Designing an antibody Fv against the sulfurtransferase GlpE

The starting design is an antibody Fv that sits on the thiosulfate sulfurtransferase GlpE from Alteromonas, mainly through CDR-H3, CDR-H2 and CDR-L3.

Target sequence: MTTFTHITCEQLNAERDQWTLVDIRDRQSFELAHVEGAIAIDNDNVAQFLSETSNEQPVAVMCYHGISSQQAAAFLNQQGLQNVATVDGGFEYWRQHFAVTTEK

Starting design: VH: EVQLVESGGGVVQPGRSLRLSCAASGFTFSSYFMHWVRQAPGKGLEWVAVISKDGITTYYADSVKGRFTISRDNSKSTLYLQMNNLRAEDTAVYYCAREMESNLPSLYSNLGTLAYWGQGTLVTVSS VL: QSVLTQPPSVSAAPGQKVTISCSGSSSNIGSLGVSWYQQLPGTAPKLLIYDDNKRPSGIPDRFSGSKSGTSATLGITGLQTGDEADYYCGTHDLSLDRAVFGGGTKLTVL

In silico complex, binder last:
Amino acid sequence: MTTFTHITCEQLNAERDQWTLVDIRDRQSFELAHVEGAIAIDNDNVAQFLSETSNEQPVAVMCYHGISSQQAAAFLNQQGLQNVATVDGGFEYWRQHFAVTTEK
Amino acid sequence: EVQLVESGGGVVQPGRSLRLSCAASGFTFSSYFMHWVRQAPGKGLEWVAVISKDGITTYYADSVKGRFTISRDNSKSTLYLQMNNLRAEDTAVYYCAREMESNLPSLYSNLGTLAYWGQGTLVTVSS
Amino acid sequence: QSVLTQPPSVSAAPGQKVTISCSGSSSNIGSLGVSWYQQLPGTAPKLLIYDDNKRPSGIPDRFSGSKSGTSATLGITGLQTGDEADYYCGTHDLSLDRAVFGGGTKLTVL
């Protein structure tokens, strides 16, 4: 049907262990704060991420505001991932409501 | 042929409102992110706002947050910009622009690339 | 002020070559494809180059683009008087999560 779905930060937080969370923000912003367990991806490492990720694994995509993550989610679905969601509100919404970490 | 035609500009006093429209044709409107970009007289391009394909996700430049609202009606192939509480610094030509669709195998290739632009509509905010 | 830095003006004679630089950062030019726009006097911008070095259909090959690190360059060869325009670089910025532009470069053909 669609190439990706939408997930809220509330739903992601409640279901955190079910989702592989990828973060497409710039590396400096990721290092300053990110969601625990998130994987930083970019054009340089996305092929490696895809090779290590089962097509059936649910993957959520986070950017800063939920805009660029939609294109990234569509791309990941095109590459074979069957269950990809964009995180509405992005990291900006998440950090205002939920815990963040600086650990790599 | 892709066409974008803006309308709704004019001369208004500070504090007033205007609504801009952008009529789209020649492509599947609902398949693309759409943007507003403005250009003050004699100045460069300033990004204003973006809206997702389904119209749910929006984001704005800091200079217009809380005053401007981007929206779209996919059934009418039309993009809108509601501009409230206008200020003199909002004086500009306002362009609607369509993102280039990415067909490249890349996480964010062509992101932010504005492939088609309308001719613009002038908004003048003056007392 | 613009997120991306361009020289305010450049000039060259007809038939010559000119380059226009665009300087950014790792969060924009260093991570994402660069586009270039031509704005002829009194007209809307027109996409000239995308994804660093690709030309849309109808753009002649005397327009070229390149990128090195966090800097991009537009090259124009065989300059014509009709190339007098403002030229803008643009891209997406991952930190700002939006489209960003250079301040523009006025090309004068003398």

Binder residues are marked VH or VL and numbered sequentially along each chain, not by an antibody scheme. Unmarked residues are the target's.

In CDR-H3, VH L107 lies among I41, D42, A72, F75 and L76, with its backbone hydrogen-bonded to N43. VH Y108 rests against I24, D42 and N43, while VH S109 and VH L111 meet Q71. Nearby, VH V50, VH T57 and VH Y59 gather around I67. VL D97 hydrogen-bonds to S68 and the H65 backbone, and VL S27 and VL L94 touch D26. All structures and outcomes here come from modelling, with no experiment behind them.

1. The first step combines VH F33Y, VH S52D, VH L107F and VL L96V. Beforehand, VH F33 contacts Q70, VH S52 grazes it, VH L107 occupies the patch around F75, and VL L96 brushes H65. The variant is predicted to bind worse, so the starting design remains the reference, meaning the best so far. VH Y33 and VH D52 both hydrogen-bond to Q70, and VH F107 additionally reaches I24 and V46. Crowding by the ring or burial of polar groups may outweigh these gains, but no single mutation can be blamed.

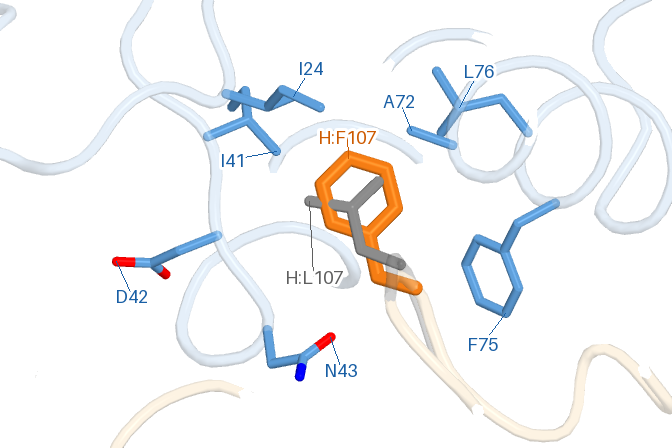
VH L107F among I24, I41, D42, N43, A72, F75 and L76, with the old side chain gray, the new one orange and target residues blue. These views use one predicted model apiece and draw its polar contacts as dashes; the text counts only contacts that most of the models share.

2. VH S109D changes a serine whose backbone hydrogen-bonds to Q71. This design is predicted to bind better and becomes the reference. The aspartate keeps that bond, while VH L104 gains contact with Q71 and a backbone hydrogen bond to Q78. The benefit may therefore be indirect, with CDR-H3 settling more closely against the target helix.

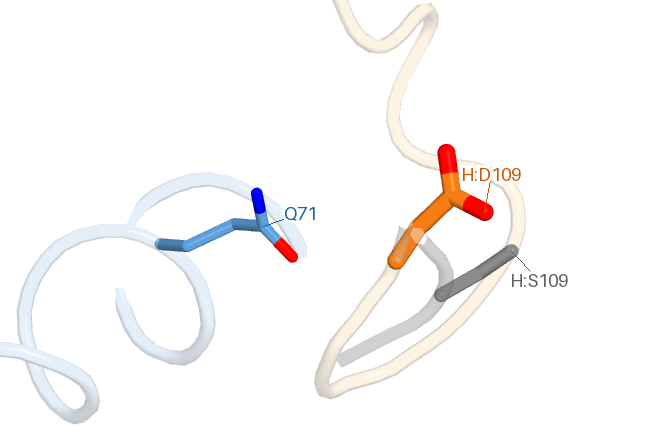
VH S109D beside Q71.

3. VH Y59F removes the hydroxyl from a tyrosine that hydrogen-bonds to H65 and leans on H65 and I67. Predicted binding is about the same, and the tyrosine stays. Phenylalanine keeps the ring contacts without the bond, and VH Y108 loses its packing against I24. The hydroxyl seems to contribute little on balance.

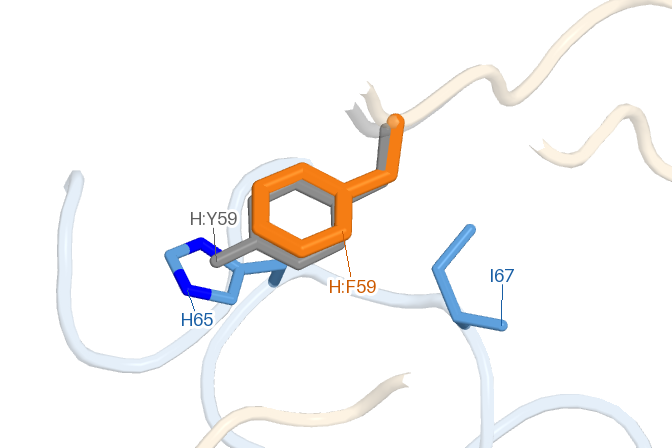
VH Y59F with H65 and I67.

4. Next come VH S31D, VH F33L, VH M100I and VH P105E. In the reference, VH F33 touches I67 and Q70, VH P105 skims F75, and the other two make no lasting contact. Predicted binding hardly changes, and none is kept. VH L33 only grazes I67, VH T57 picks up G66, and VH L104 leaves Q71. Either the aromatic ring is dispensable or other changes offset its loss.

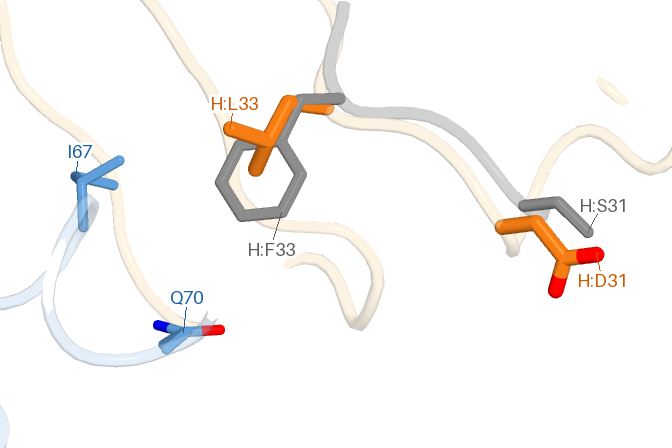
VH F33L and VH S31D, shown with I67 and Q70.

5. VH D54T replaces a CDR-H2 aspartate in marginal contact with H6. The prediction is essentially level with the reference, which stands. Threonine has no persistent partner on the target, suggesting that the charge at this edge matters little.

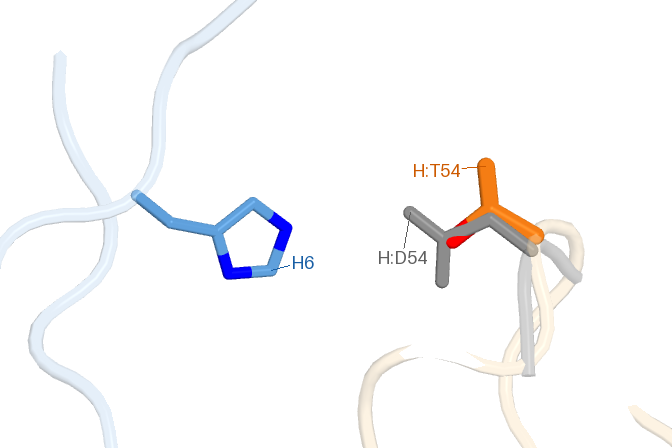
VH D54T near H6.

6. This step makes VH T58S, VH L104P, VH S106R and VL D97N. VH T58 brushes I67, and VH S106 brushes N43 and F75. VH L104 lies along Q71, A74, F75 and Q78, while VL D97 nestles against the stretch from C63 to S68, hydrogen-bonding to its backbone. The variant is predicted to bind far worse and is dropped. It cannot be placed reliably on the target, so its contacts are unknown. Asparagine lacks the negative charge that suits backbone NH groups, and proline constrains a loop, so both are plausible causes, though neither is isolated here.

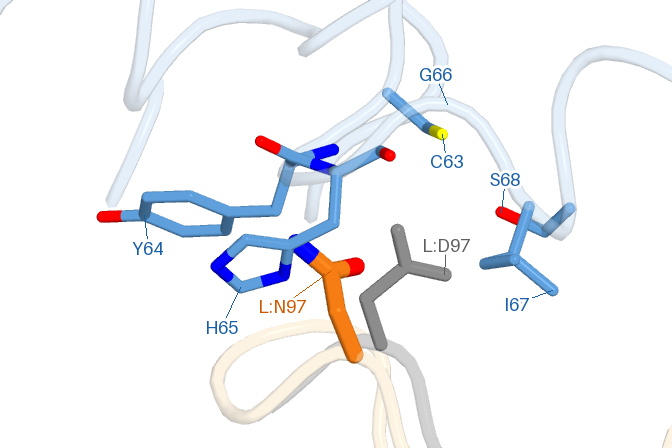
VL D97N, laid onto the earlier design's pose, with C63, Y64, H65, G66, I67 and S68.

7. VH S106N is paired with VL H92F. The serine only lightly touches N43 and F75, as the histidine does S68. Together they are predicted to bind better, and both enter the reference. VH N106 now sits against N43 and VL F92 against S68. Firming up glancing contacts probably helps, although the pairing hides each mutation's share.

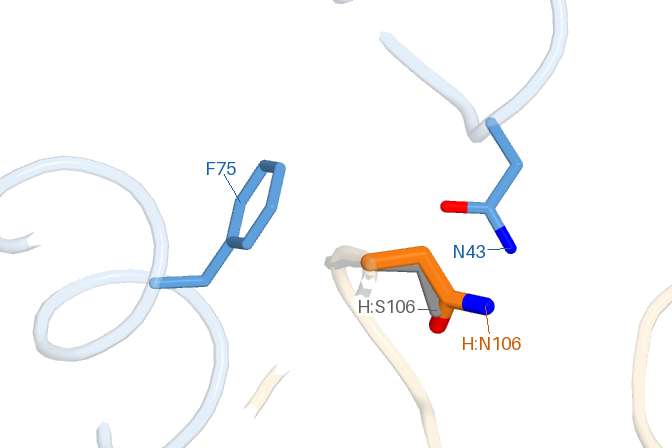
VH S106N with N43 and F75.

8. VH L104N puts an amide in place of the leucine that spans Q71, A74, F75 and Q78. It is predicted to bind worse, so leucine remains. Asparagine hydrogen-bonds to Q71 and still touches Q78, but gives up A74, F75 and the backbone bond to Q78. VH D109 also loses its bond to Q71. A polar contact apparently cannot replace leucine's fit on this partly nonpolar helix face.

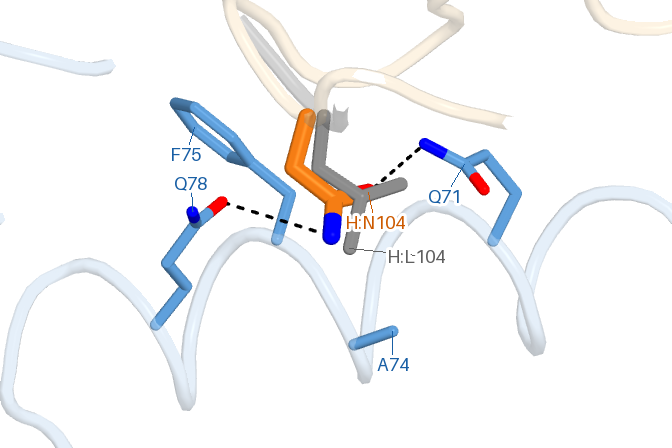
VH L104N alongside Q71, A74, F75 and Q78.

9. Here the mutations are VH S31D, VH L104G, VH N106S and VL A99V. VH L104 covers the helix face and VH N106 meets N43, whereas VH S31 and VL A99 have no stable target contact. The combination is predicted to bind far worse and is discarded. VH G104 and VH S106 retain only faint contacts, the other two remain unengaged, and VH L107 loses its packing against N43. Trimming the CDR-H3 side chains is the likeliest cause.

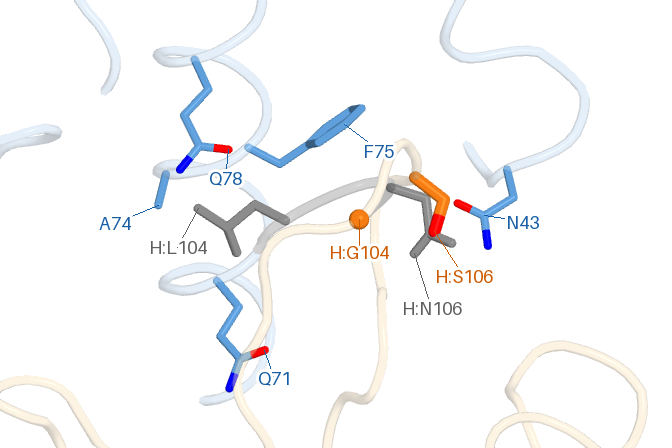
VH L104G and VH N106S with N43, Q71, A74, F75 and Q78.

10. VH L104G and VH N106S now come with VH F33L and VH P105E. The outgoing leucine and asparagine contact the helix and N43 as before, VH F33 rests on Q70, and VH P105 skims F75. This variant is predicted to bind worse, leaving the reference in place. All four new residues touch the target weakly at most, and VL D97 loses hydrogen bonds to the G66 and I67 backbone. Contacts gained by VH T57, VH S102 and VH Y108 evidently do not compensate. The contacts do not clearly explain why the drop is smaller than in step 9.

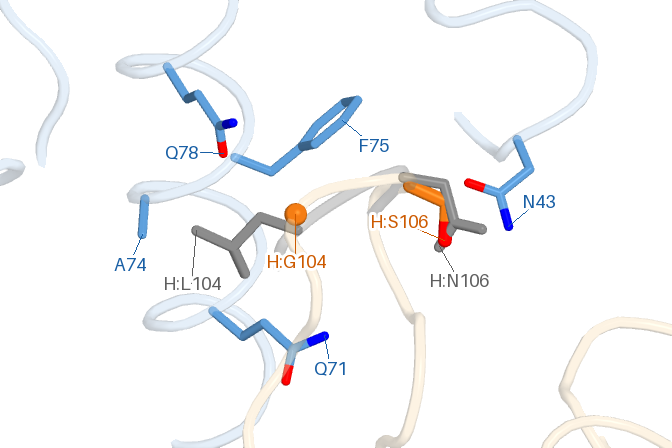
VH L104G and VH N106S, drawn with N43 and helix residues Q71, A74, F75 and Q78.

11. VL D52N neutralizes a CDR-L2 aspartate that has no regular contact with GlpE. Predicted binding is much the same, and the mutation is not adopted. Asparagine makes no steady contact either, which probably explains the indifference.

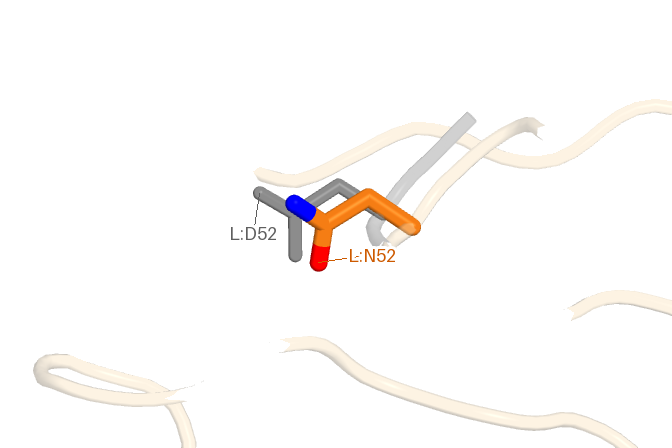
VL D52N, with no target residue close enough to draw.

12. VH P105K, VL L32V and VL R98H are combined with the reversion VL F92H. VH P105 grazes F75, VL F92 lies against S68, and the other two do not engage the target consistently. The result is predicted to bind better, and all four are carried forward. VL H92 keeps the S68 contact, so phenylalanine is not required for it, and VH K105 still only grazes F75. VH S102 gains contact with Q71, while VH L104 loses Q71 and its backbone bond to Q78. Loop shape or charge may be responsible, but the contacts offer no clear explanation.

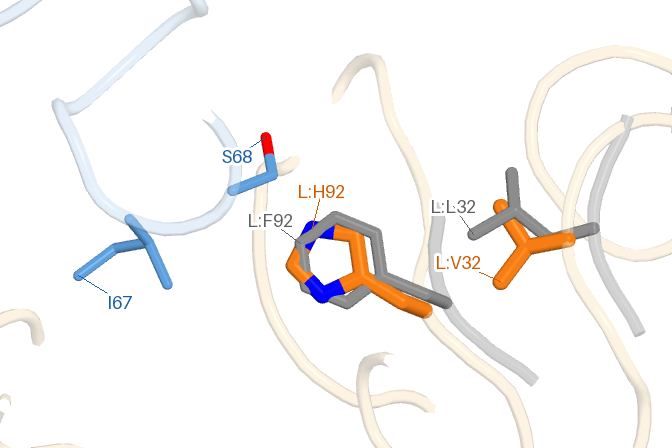
VL F92H and VL L32V, shown with I67 and S68.

13. VH L104P, on its own, replaces the leucine now resting on A74, F75 and Q78. The proline variant is predicted to bind worse and is set aside. It reaches only F75, probably because its compact ring covers less of the helix and restricts the backbone.

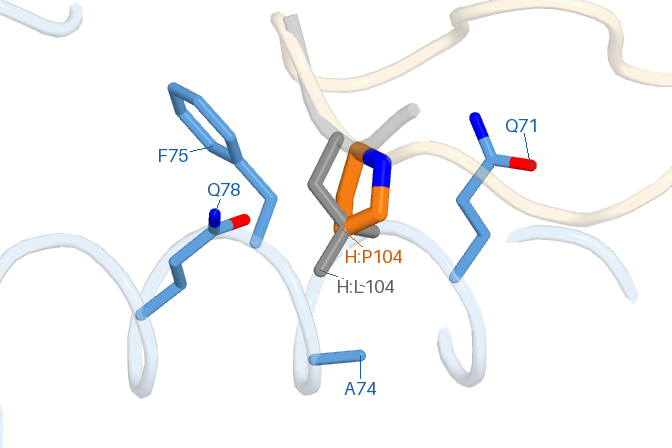
VH L104P beside Q71, A74, F75 and Q78.

14. VH L104I swaps that leucine, with its contacts to A74, F75 and Q78, for an isomer. The design is predicted to bind worse, and the reference holds. Isoleucine touches the same residues, but VH S102 loses its packing against Q71. Branching next to the backbone may shift the loop, which suggests that shape matters here as well as hydrophobicity.

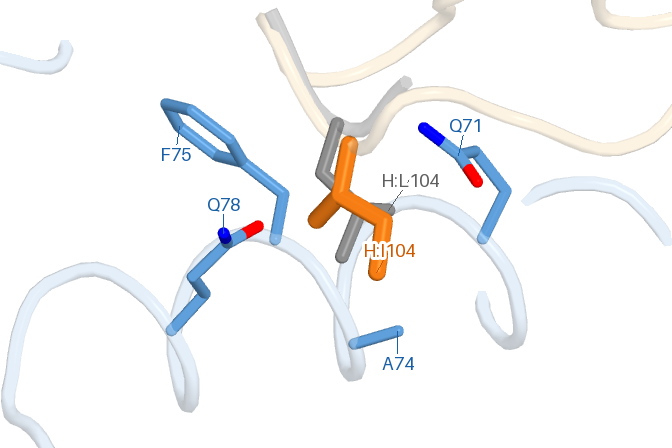
VH L104I with Q71, A74, F75 and Q78.

15. VH N106L changes an asparagine that sits against N43 and hydrogen-bonds to Q71 through its backbone. With leucine, the Fv is predicted to bind worse, so asparagine stays. The N43 contact survives, but the Q71 bond disappears. VH L107 trades packing against N43 for I24, VH Y108 loses its bond to I24 while gaining one to N43, and VH L111 picks up Q71. An amide likely suits these polar surroundings and supports the loop's arrangement.

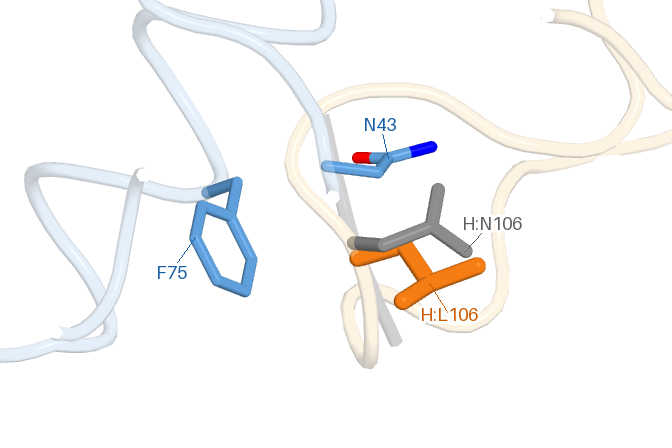
VH N106L near N43 and F75.

The best design overall is the one from step 12. It differs from the start by VH P105K, VH S106N, VH S109D, VL L32V and VL R98H, and is predicted to bind far better, with a confidently modelled interface.

Final design: VH: EVQLVESGGGVVQPGRSLRLSCAASGFTFSSYFMHWVRQAPGKGLEWVAVISKDGITTYYADSVKGRFTISRDNSKSTLYLQMNNLRAEDTAVYYCAREMESNLKNLYDNLGTLAYWGQGTLVTVSS VL: QSVLTQPPSVSAAPGQKVTISCSGSSSNIGSVGVSWYQQLPGTAPKLLIYDDNKRPSGIPDRFSGSKSGTSATLGITGLQTGDEADYYCGTHDLSLDHAVFGGGTKLTVL

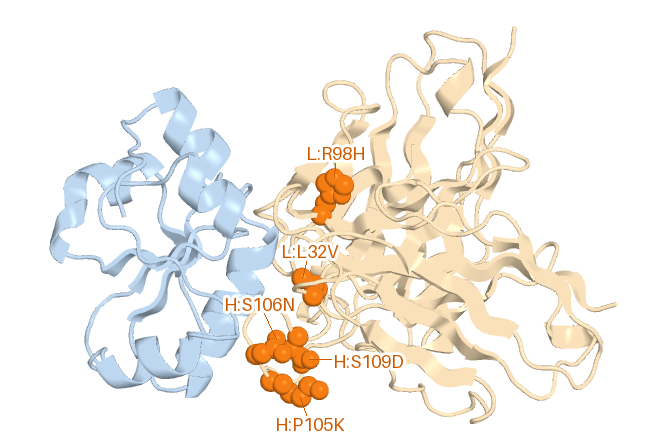
The whole final complex, with the target pale blue, the binder pale orange and side chains that differ from the start as orange spheres.

For this target, the predictions favor a CDR-H3 that fits closely against N43 and the helix from Q71 to Q78. The clearest preferences are leucine at VH 104, over asparagine, proline or isoleucine, and asparagine over leucine at VH 106. Aspartate is favored over serine at VH 109, apparently for its effect on the loop. VH L107 fills the nonpolar patch around F75, with VH Y108 beside it on I24.

Around H65 to S68, the favored design has an aromatic ring at VH 59 and an aspartate at VL 97 bonded to the target backbone. The case for VL D97 and VH L107 rests on their contacts and on combined mutations, so it is less direct. Peripheral sites such as VH 54 and VL 52 appear tolerant. The predictions argue against trimming or reshaping the contacting CDR-H3 side chains, and against assuming that extra bulk or hydrogen bonds will improve the fit.